# Substitutions in an antibody Fv against a translation elongation factor-like protein

The target was a translation elongation factor-like protein, or possibly one domain of it.

Target sequence: MEEKLIGKITHYFTNIGVGVIEITDNKLKVGDSIHIKGTATDFEQKIASMQIEHENVKEAEAGQAIGLKVDQAVRDNDQVFKIIE

Starting Fv: VH: QVQLQQSGPRLVRPSQTLSLTCAISGDSITRTFTAWSWIRQSPSRGLEWLGRTFYSSSWHNDYAVSVKSRITVNPDTSRNQFTLQLNSVTPEDTALYYCARLVNTIEGGGTELHFYWGQGTLVTVSS VL: QSALTQPASVSGSPGQSITISCTGTSSDVGDMEYVNWYQQHPDKAPKVLLYEVSKRPSGVSSRFSGSKSGNTASLTISGLQAEDQADYHCSSIARSSTYVFGGGTKLTVL

Computed backbone of the complex, before any changes:
Amino acid sequence: MEEKLIGKITHYFTNIGVGVIEITDNKLKVGDSIHIKGTATDFEQKIASMQIEHENVKEAEAGQAIGLKVDQAVRDNDQVFKIIE
Amino acid sequence: QVQLQQSGPRLVRPSQTLSLTCAISGDSITRTFTAWSWIRQSPSRGLEWLGRTFYSSSWHNDYAVSVKSRITVNPDTSRNQFTLQLNSVTPEDTALYYCARLVNTIEGGGTELHFYWGQGTLVTVSS
Amino acid sequence: QSALTQPASVSGSPGQSITISCTGTSSDVGDMEYVNWYQQHPDKAPKVLLYEVSKRPSGVSSRFSGSKSGNTASLTISGLQAEDQADYHCSSIARSSTYVFGGGTKLTVL
Repeated sequence: MEEKLIGKITHYFTNIGVGVIEITDNKLKVGDSIHIKGTATDFEQKIASMQIEHENVKEAEAGQAIGLKVDQAVRDNDQVFKIIE
Repeated sequence: QVQLQQSGPRLVRPSQTLSLTCAISGDSITRTFTAWSWIRQSPSRGLEWLGRTFYSSSWHNDYAVSVKSRITVNPDTSRNQFTLQLNSVTPEDTALYYCARLVNTIEGGGTELHFYWGQGTLVTVSS
Repeated sequence: QSALTQPASVSGSPGQSITISCTGTSSDVGDMEYVNWYQQHPDKAPKVLLYEVSKRPSGVSSRFSGSKSGNTASLTISGLQAEDQADYHCSSIARSSTYVFGGGTKLTVL
């Protein structure tokens, strides 16, 4: 499995379980698998949906920030990698 | 200014469905970054978070593992309210039930959480 | 069986400082970065005192402060007053992004 940097977590909304990912590199699409990793965080999930400004989008690229329902709790500055098969 | 008004039966028989309603005034059930939750309190288990519904492009639900097989939380946008349904109750479901509004806001380098509780409804499950 | 452990009771005299602990007791609770504290007077709903360990909402007295060390969060009430007599609850975020509560602590002001 190869992994490529996508960006980092910048916010976590605890009441709804949503993490905000600032994308710094590459592109992210619905259906991609990601690895979220930090000091207290290490898990993988598939992107079932993602949002920009409360609107569902199918893809996002560097310079954008997305909201994502995360499978586990995340922390600010956790790194996000795209998993390449 | 935000008020959460609870209603529903206070006595439920074992094996039946517990149903409660939480009516919202002073805010919209579709408010962004807002979760509409049910929490219960009993002497033996203390406070227990049961689940939530929230709107973000579509409706989402999250439920505590302990009740996931029996719980449904339903929003009703036309009445600006949400309901709790808990199926197949036993006397161990006897508790004071609260609805709650949880709002996350962004401030500087972090988030703020604001928690508003309804008045509580004591529901007794017995024969 | 709460994932967060609190003492069942604590007591203090007016003017004293007291501390209530909240300790994560399972791997499901994580690192306690998202601990909240609630005050509950008899026959009332809980009311938030602190969130994210130490942040205080507008309108909450500065006599209430919070900290953490390792898996233990602490609520400190300084200048104890009779009106502080209440139940105190902590909460945190589980790894599954759900809320968990401690068992609660009854504070008696002597």

The site on the target centred on the Thr14–Asn15–Ile16 loop and neighbouring Tyr12 and Phe13. The heavy chain also reached target His54 and Lys69, while the light chain covered target Ala73 to Arg75. Numbering is sequential within each chain and follows no antibody scheme.

All structures, and all gains, losses and neutral effects, were computed rather than measured. Each design was built from, and compared with, the best design so far.

## Design 1: heavy p.Ile106Pro; light p.Ala94Leu, p.Ser96Asp

These substitutions were predicted to be neutral and were not kept. Proline in CDR-H3 gave up isoleucine's contact with target Phe13, while both CDR-L3 positions stayed peripheral. Hydrogen bonds to target Thr14 and Gln51 also disappeared, so the contacts did not explain the tolerance.

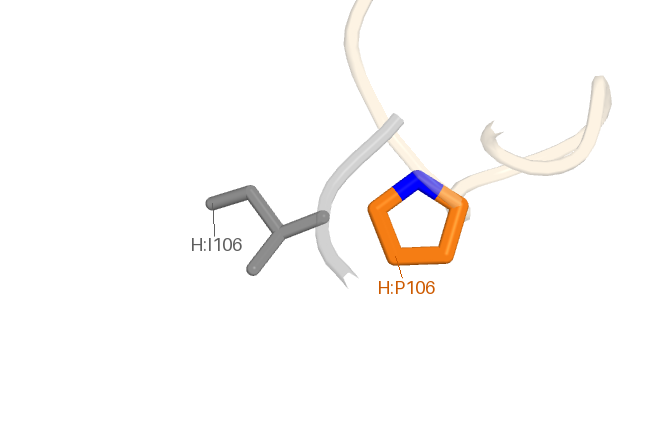
Heavy p.Ile106Pro, with the old binder laid onto the new pose, the old side chain gray and the new orange; target residues, blue in close-ups, are too distant to appear. Here and below, any dashes link polar atoms that lie close in one sampled model; the discussion ignores those that don't recur across predictions.

## Design 2: heavy p.Asn104Asp; light p.Glu33Asp

The pair was predicted to weaken binding and was dropped. Heavy Asp104 in CDR-H3 stayed against target Phe13 but exchanged its Asn15 contacts for a hydrogen bond to the Thr14 backbone. In CDR-L1, the shorter light Asp33 lost contact with target Arg75.

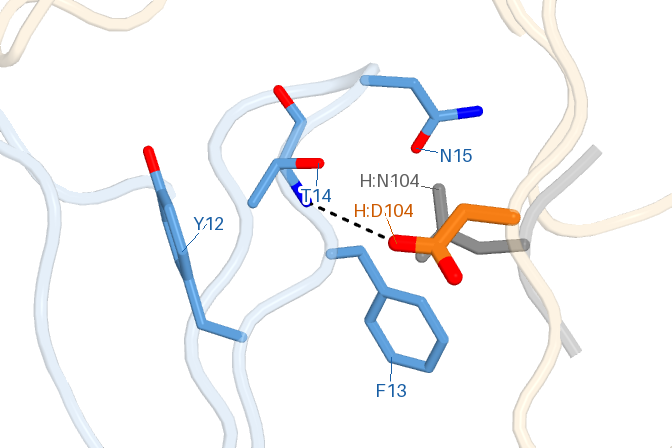
Heavy p.Asn104Asp beside target Tyr12, Phe13, Thr14 and Asn15.

## Design 3: heavy p.Leu102Val, p.Val103Thr; light p.Ile93Leu

The calculation favored this set, which became the best design so far. Light Leu93 reached target Tyr12 as well as Thr14, perhaps because its different branching suited the ring. Heavy Val102 preserved the backbone hydrogen bond and packing with target Asn15, which heavy Thr103 still only grazed. Heavy Thr111 gained contact with target His11.

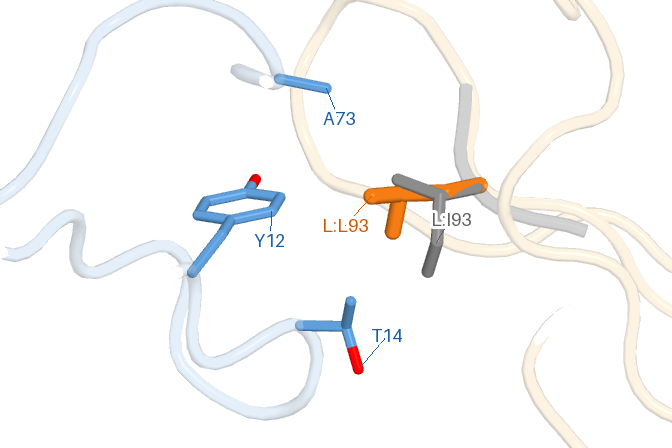
Light p.Ile93Leu with target Tyr12, Thr14 and Ala73.

## Design 4: heavy p.Arg52Leu, p.Val102Ile

These changes were predicted to be deleterious and were discarded. Heavy Arg52 in CDR-H2 had hydrogen-bonded to the backbone of target Thr14 and Asn15 and rested against Asn15 and Ile16. Leucine's side chain, lacking donors, merely brushed the loop. Since heavy Ile102 retained valine's contacts, losing arginine seemed the likelier cause.

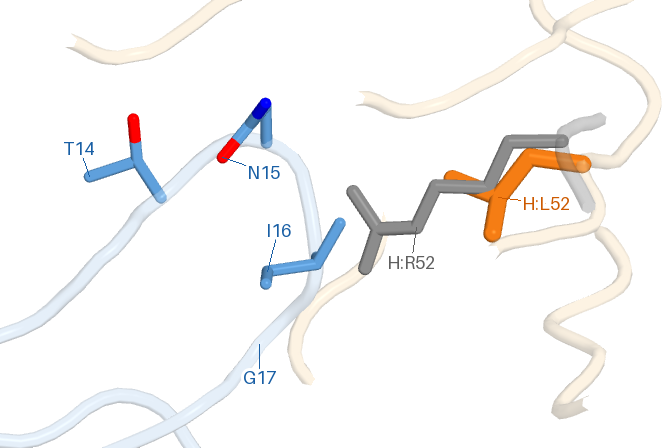
Heavy p.Arg52Leu beside target Thr14 to Gly17.

## Design 5: heavy p.Ala35Met, p.Ser57His

This pair was strongly disfavored by the calculation, and no reliable complex emerged. Heavy Ala35 had sat against target Asn15, and heavy Ser57 had hydrogen-bonded to target His54 and Asn56. Larger side chains may have crowded either spot.

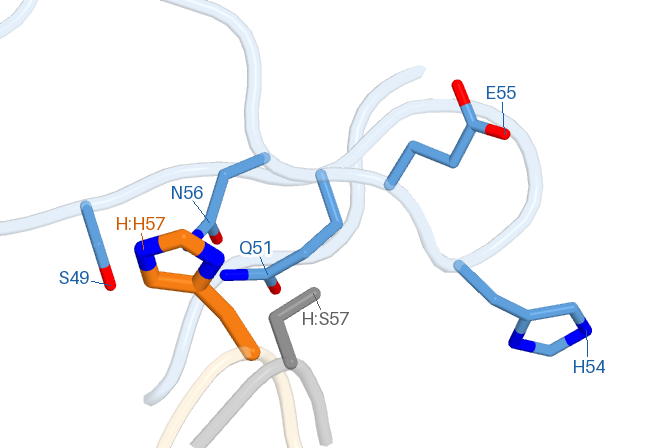
Heavy p.Ser57His laid onto the earlier pose, near target Gln51, His54 and Asn56.

## Design 6: heavy p.Thr34Trp, p.Thr111Leu; light p.Tyr99Asn

The combination was predicted to weaken binding greatly, and the Fv's placement became uncertain. Previously, heavy Thr34 had skirted target Asn15 and Ile16, heavy Thr111 had touched target His11, and light Tyr99 had hydrogen-bonded to target Thr14. Tryptophan's bulk or asparagine's shorter reach could have been responsible.

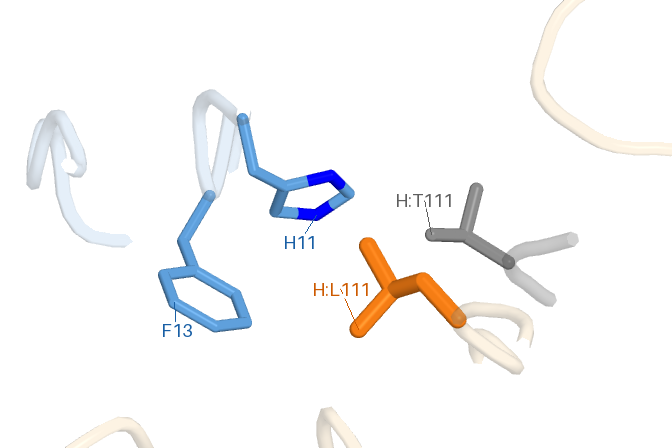
Heavy p.Thr111Leu with target His11 and Phe13.

## Design 7: heavy p.Thr34Ile, p.Arg52Tyr, p.Ser56Thr

The calculation disfavored these substitutions. Heavy Tyr52 hydrogen-bonded to target Lys69 and the Ile16 backbone, replacing arginine's bonds to Thr14 and Asn15. Heavy positions 34 and 56 remained marginal, and some packing on target His11, Asn15 and His54 was lost. The new bonds apparently did not compensate.

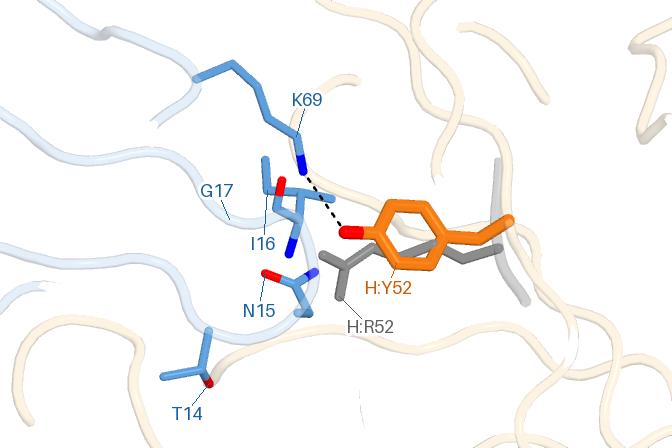
Heavy p.Arg52Tyr with target Thr14, Asn15, Ile16 and Lys69.

## Design 8: heavy p.Phe33Met, p.Arg52Tyr; light p.Ser97Asp

This set was predicted to be strongly deleterious. It removed the heavy Phe33 ring from target Phe13 and His54, took heavy Arg52 from the central loop, and put a charge where light Ser97 had bonded to target Tyr12 and Ala73. Without a dependable structure, the new contacts could not be assessed.

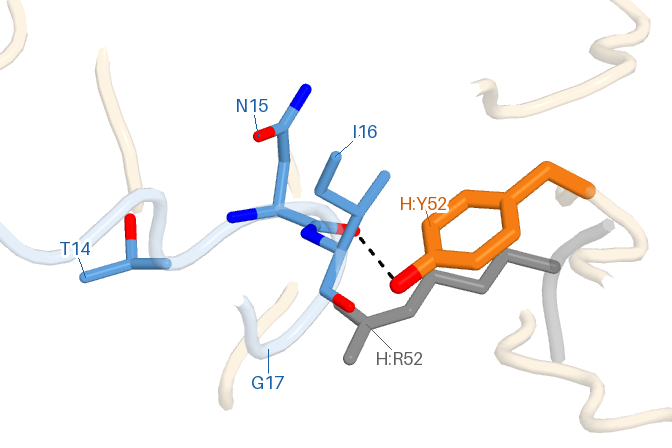
Heavy p.Arg52Tyr beside target Thr14 to Gly17.

## Design 9: heavy p.Phe54Leu, p.Val102Leu, p.Asn104Gly

These changes were predicted to weaken binding sharply and gave no trustworthy pose. Heavy Phe54 had covered target Ile16 and Lys69, and heavy Asn104 had engaged target Phe13 to Asn15. Heavy Leu102 merely restored the starting residue, so suspicion fell on the lost ring or the flexible glycine.

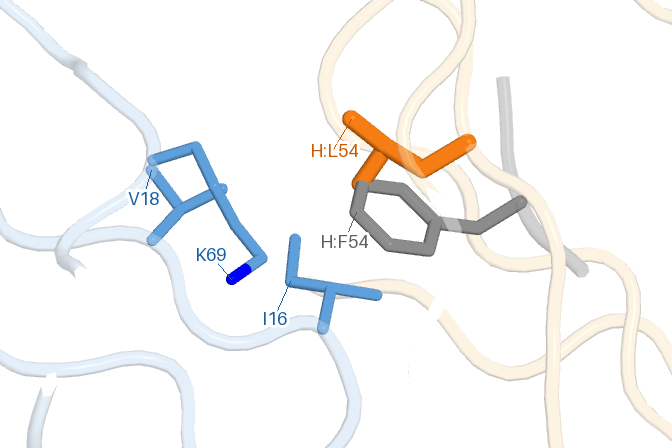
Heavy p.Phe54Leu with target Ile16, Val18 and Lys69.

## Design 10: heavy p.Ala35Ser; light p.Tyr34Trp, p.Ser97Val

The calculation strongly disfavored this combination. Light Trp34 packed more widely but lost tyrosine's hydrogen bond to the target Val74 backbone. Light Val97 traded bonds to target Tyr12 and Ala73 for contact with Gln72, while heavy Ser35 gained a bond to the target Asn15 backbone. The bulkier light-chain residues may have fitted poorly against polar backbone groups.

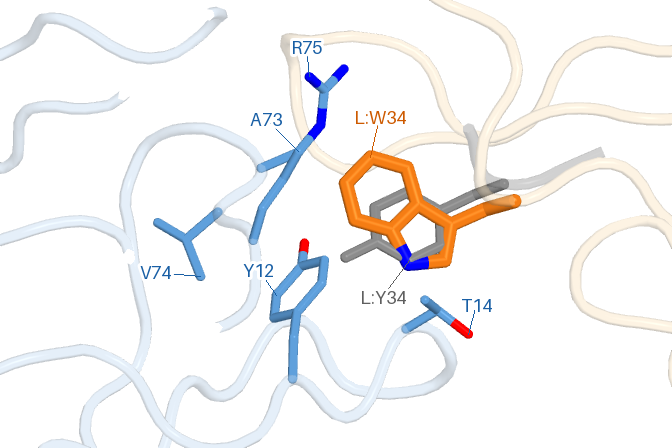
Light p.Tyr34Trp with target Tyr12, Thr14 and Ala73 to Arg75.

## Design 11: heavy p.Ser57Tyr; light p.Arg95Tyr

The two tyrosines together were predicted to be deleterious. Heavy Tyr57 leaned on target Asn56 without serine's hydrogen bonds, and light Tyr95 lost the main-chain pairing with target Ala73. Both rings may have hindered close approach to the target backbone.

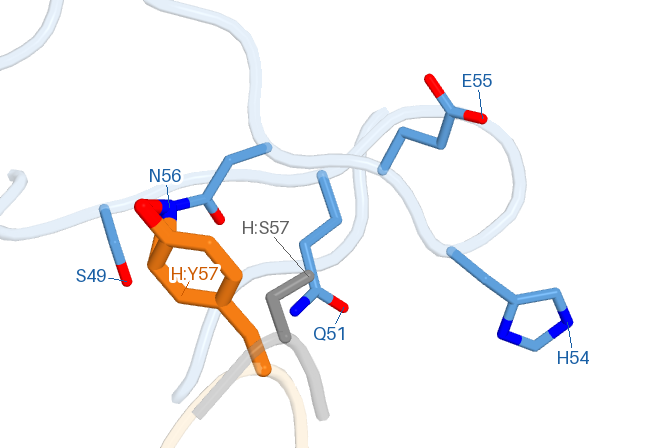
Heavy p.Ser57Tyr near target Gln51, His54, Glu55 and Asn56.

## Design 12: heavy p.Phe54Tyr, p.Thr103Tyr; light p.Tyr99Phe

This set was predicted to weaken binding. Lacking a hydroxyl, light Phe99 lay against target Thr14 and Asn15 but no longer hydrogen-bonded to Thr14. That loss may have outweighed new bonds from heavy Tyr54 to target Ile16 and Lys69. Heavy Tyr103 remained peripheral.

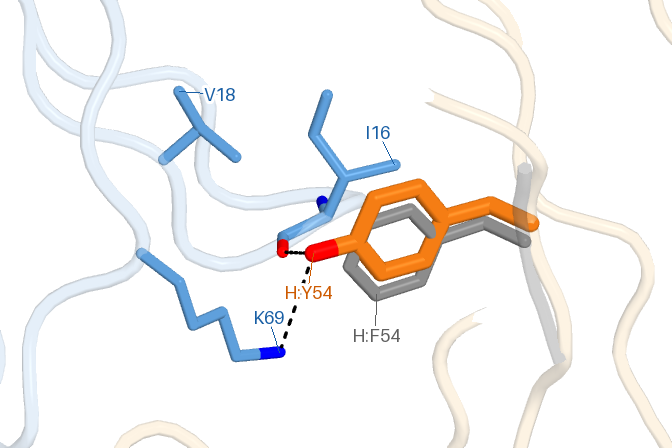
Heavy p.Phe54Tyr with target Ile16, Val18 and Lys69.

## Design 13: heavy p.Thr32Tyr, p.Asn104Tyr; light p.Ser96Arg

The calculation disfavored these changes, leaving design 3 the best design so far. Heavy Tyr32 still met target His54, heavy Tyr104 still engaged target Phe13 to Asn15, and light Arg96 still grazed target Asp71. The cost may have been indirect: heavy Thr111 left target His11, and light Ser97 lost its bond to target Ala73.

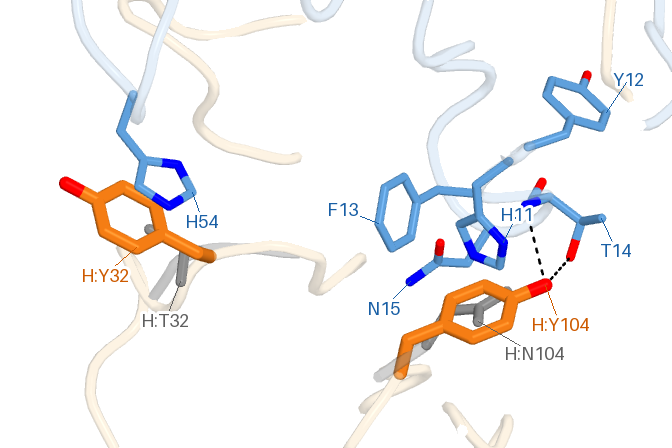
Heavy p.Asn104Tyr and p.Thr32Tyr with target His11 to Asn15 and His54.

## Design 14: heavy p.Asn104Asp, p.Thr111Ser; light p.Glu33Asp

These substitutions were predicted to strengthen binding and were carried forward. Where glutamate had only packed, light Asp33 formed a salt bridge with target Arg75, taking over from light Asp31. Light Met32 settled against target Ala73 and Arg75. Heavy Asp104 retained only target Phe13, and heavy Ser111 eased away from target His11.

Both aspartates had been disfavored as a pair in design 2, so the difference presumably depended on heavy Ser111 or the substitutions inherited from design 3.

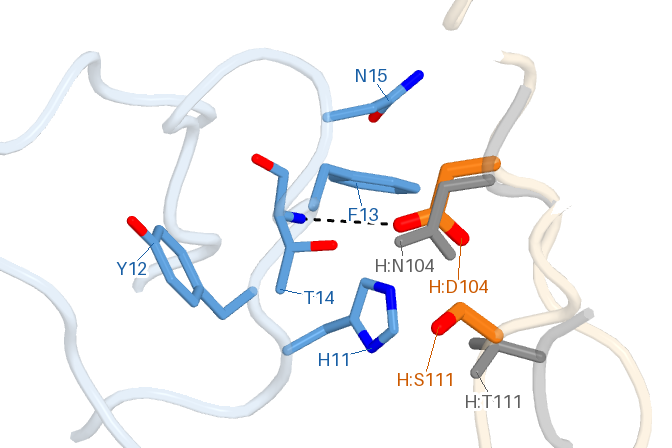
Heavy p.Asn104Asp and p.Thr111Ser with target His11 to Asn15.

## Design 15: heavy p.Val102Leu; light p.Leu93Val, p.Ser97Gly

This set was predicted to be neutral and was not adopted. Heavy Leu102 kept only its backbone bond to target Asn15, light Val93 lost target Tyr12, and light Gly97 gave up hydrogen bonds to target Tyr12 and Ala73. Those contacts appeared dispensable in this combination.

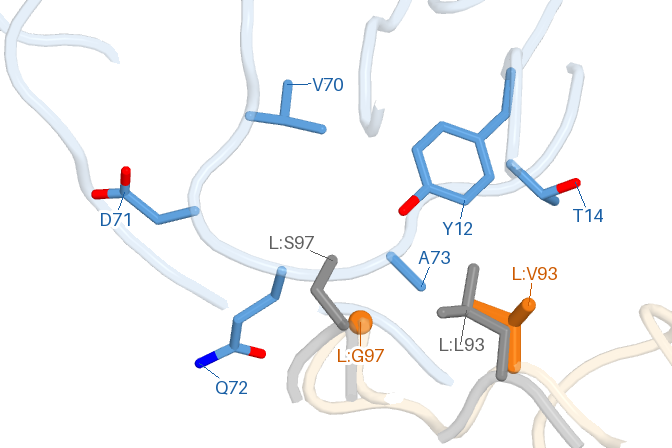
Light p.Ser97Gly and p.Leu93Val with target Tyr12, Thr14 and Val70 to Ala73.

## Design 16: heavy p.Glu112Arg; light p.Ser97Asn

The pair was predicted to be beneficial and became the best design so far. Light Asn97 kept serine's contacts, added packing on target Ala73, and hydrogen-bonded to the target Val70 backbone, plausibly through the amide's longer reach. Heavy position 112 made no lasting target contact before or after, although its charge reversal could have acted indirectly. Heavy Ser111 gained a hydrogen bond to target His11, and heavy Phe54 reached target Val18.

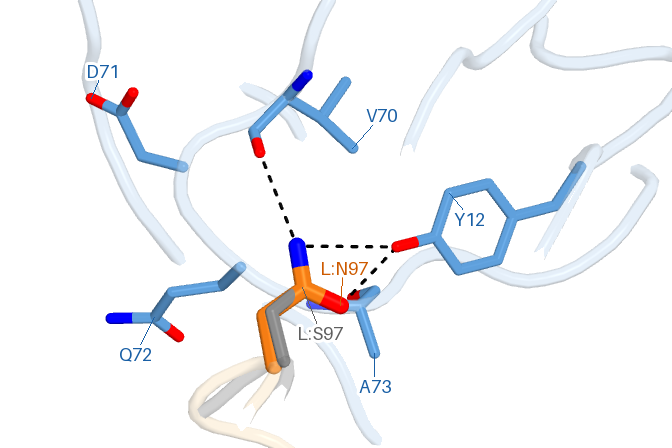
Light p.Ser97Asn with target Tyr12 and Val70 to Ala73.

## Design 17: light p.Asp33Gln, p.Tyr34Gln

These glutamines were predicted to weaken binding greatly and were rejected. Uncharged light Gln33 touched target Arg75 without a salt bridge. Light Gln34 kept target Thr14 but lost Tyr12 and the Val74 backbone bond. Light Met32 also lost its packing, suggesting that CDR-L1 had loosened more broadly.

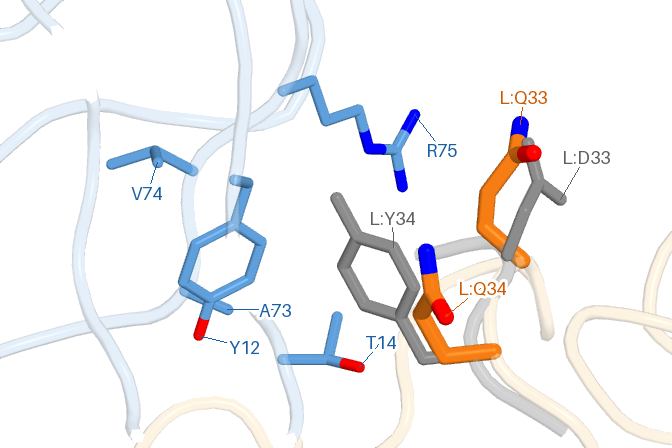
Light p.Tyr34Gln and p.Asp33Gln with target Tyr12, Thr14 and Ala73 to Arg75.

## The retained substitutions

Design 16 was the best overall and was predicted to bind far better than the start. It carried heavy p.Leu102Val, p.Val103Thr, p.Asn104Asp, p.Thr111Ser and p.Glu112Arg, with light p.Glu33Asp, p.Ile93Leu and p.Ser97Asn. Its interface was modelled with confidence.

Final Fv: VH: QVQLQQSGPRLVRPSQTLSLTCAISGDSITRTFTAWSWIRQSPSRGLEWLGRTFYSSSWHNDYAVSVKSRITVNPDTSRNQFTLQLNSVTPEDTALYYCARVTDTIEGGGSRLHFYWGQGTLVTVSS VL: QSALTQPASVSGSPGQSITISCTGTSSDVGDMDYVNWYQQHPDKAPKVLLYEVSKRPSGVSSRFSGSKSGNTASLTISGLQAEDQADYHCSSLARSNTYVFGGGTKLTVL

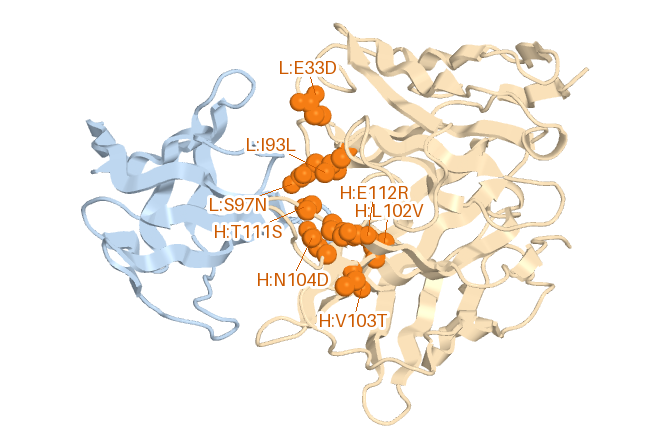
The final complex, with the target pale blue, the binder pale orange and side chains differing from the start as orange spheres.

## What this target wants from a binder

Because substitutions always came in groups, preferences at single positions remained inferences. Around target Thr14 to Ile16, the predictions favored hydrogen bonds from heavy Arg52, the light Tyr99 hydroxyl and the main chain at heavy 33 and 102, with a small alanine at heavy 35. Aromatic packing flanked these bonds: heavy Phe33 on target Phe13 and His54, and heavy Phe54 on target Ile16, Val18 and Lys69.

Along target Tyr12 and Val70 to Arg75, the predictions favored tyrosine at light 34 for both ring and hydroxyl, a compact amide at light 97, and an acid facing target Arg75. Beside the backbone of target His54 to Asn56, they favored a small, polar serine at heavy 57. Aspartates at heavy 104 and light 33 depended on context.

The calculation disfavored every combination that enlarged heavy 34, 35 or 57, or replaced heavy Arg52, heavy Phe54, light Tyr34 or light Tyr99. It argued most consistently against adding bulk at the expense of hydrogen bonds to the target backbone.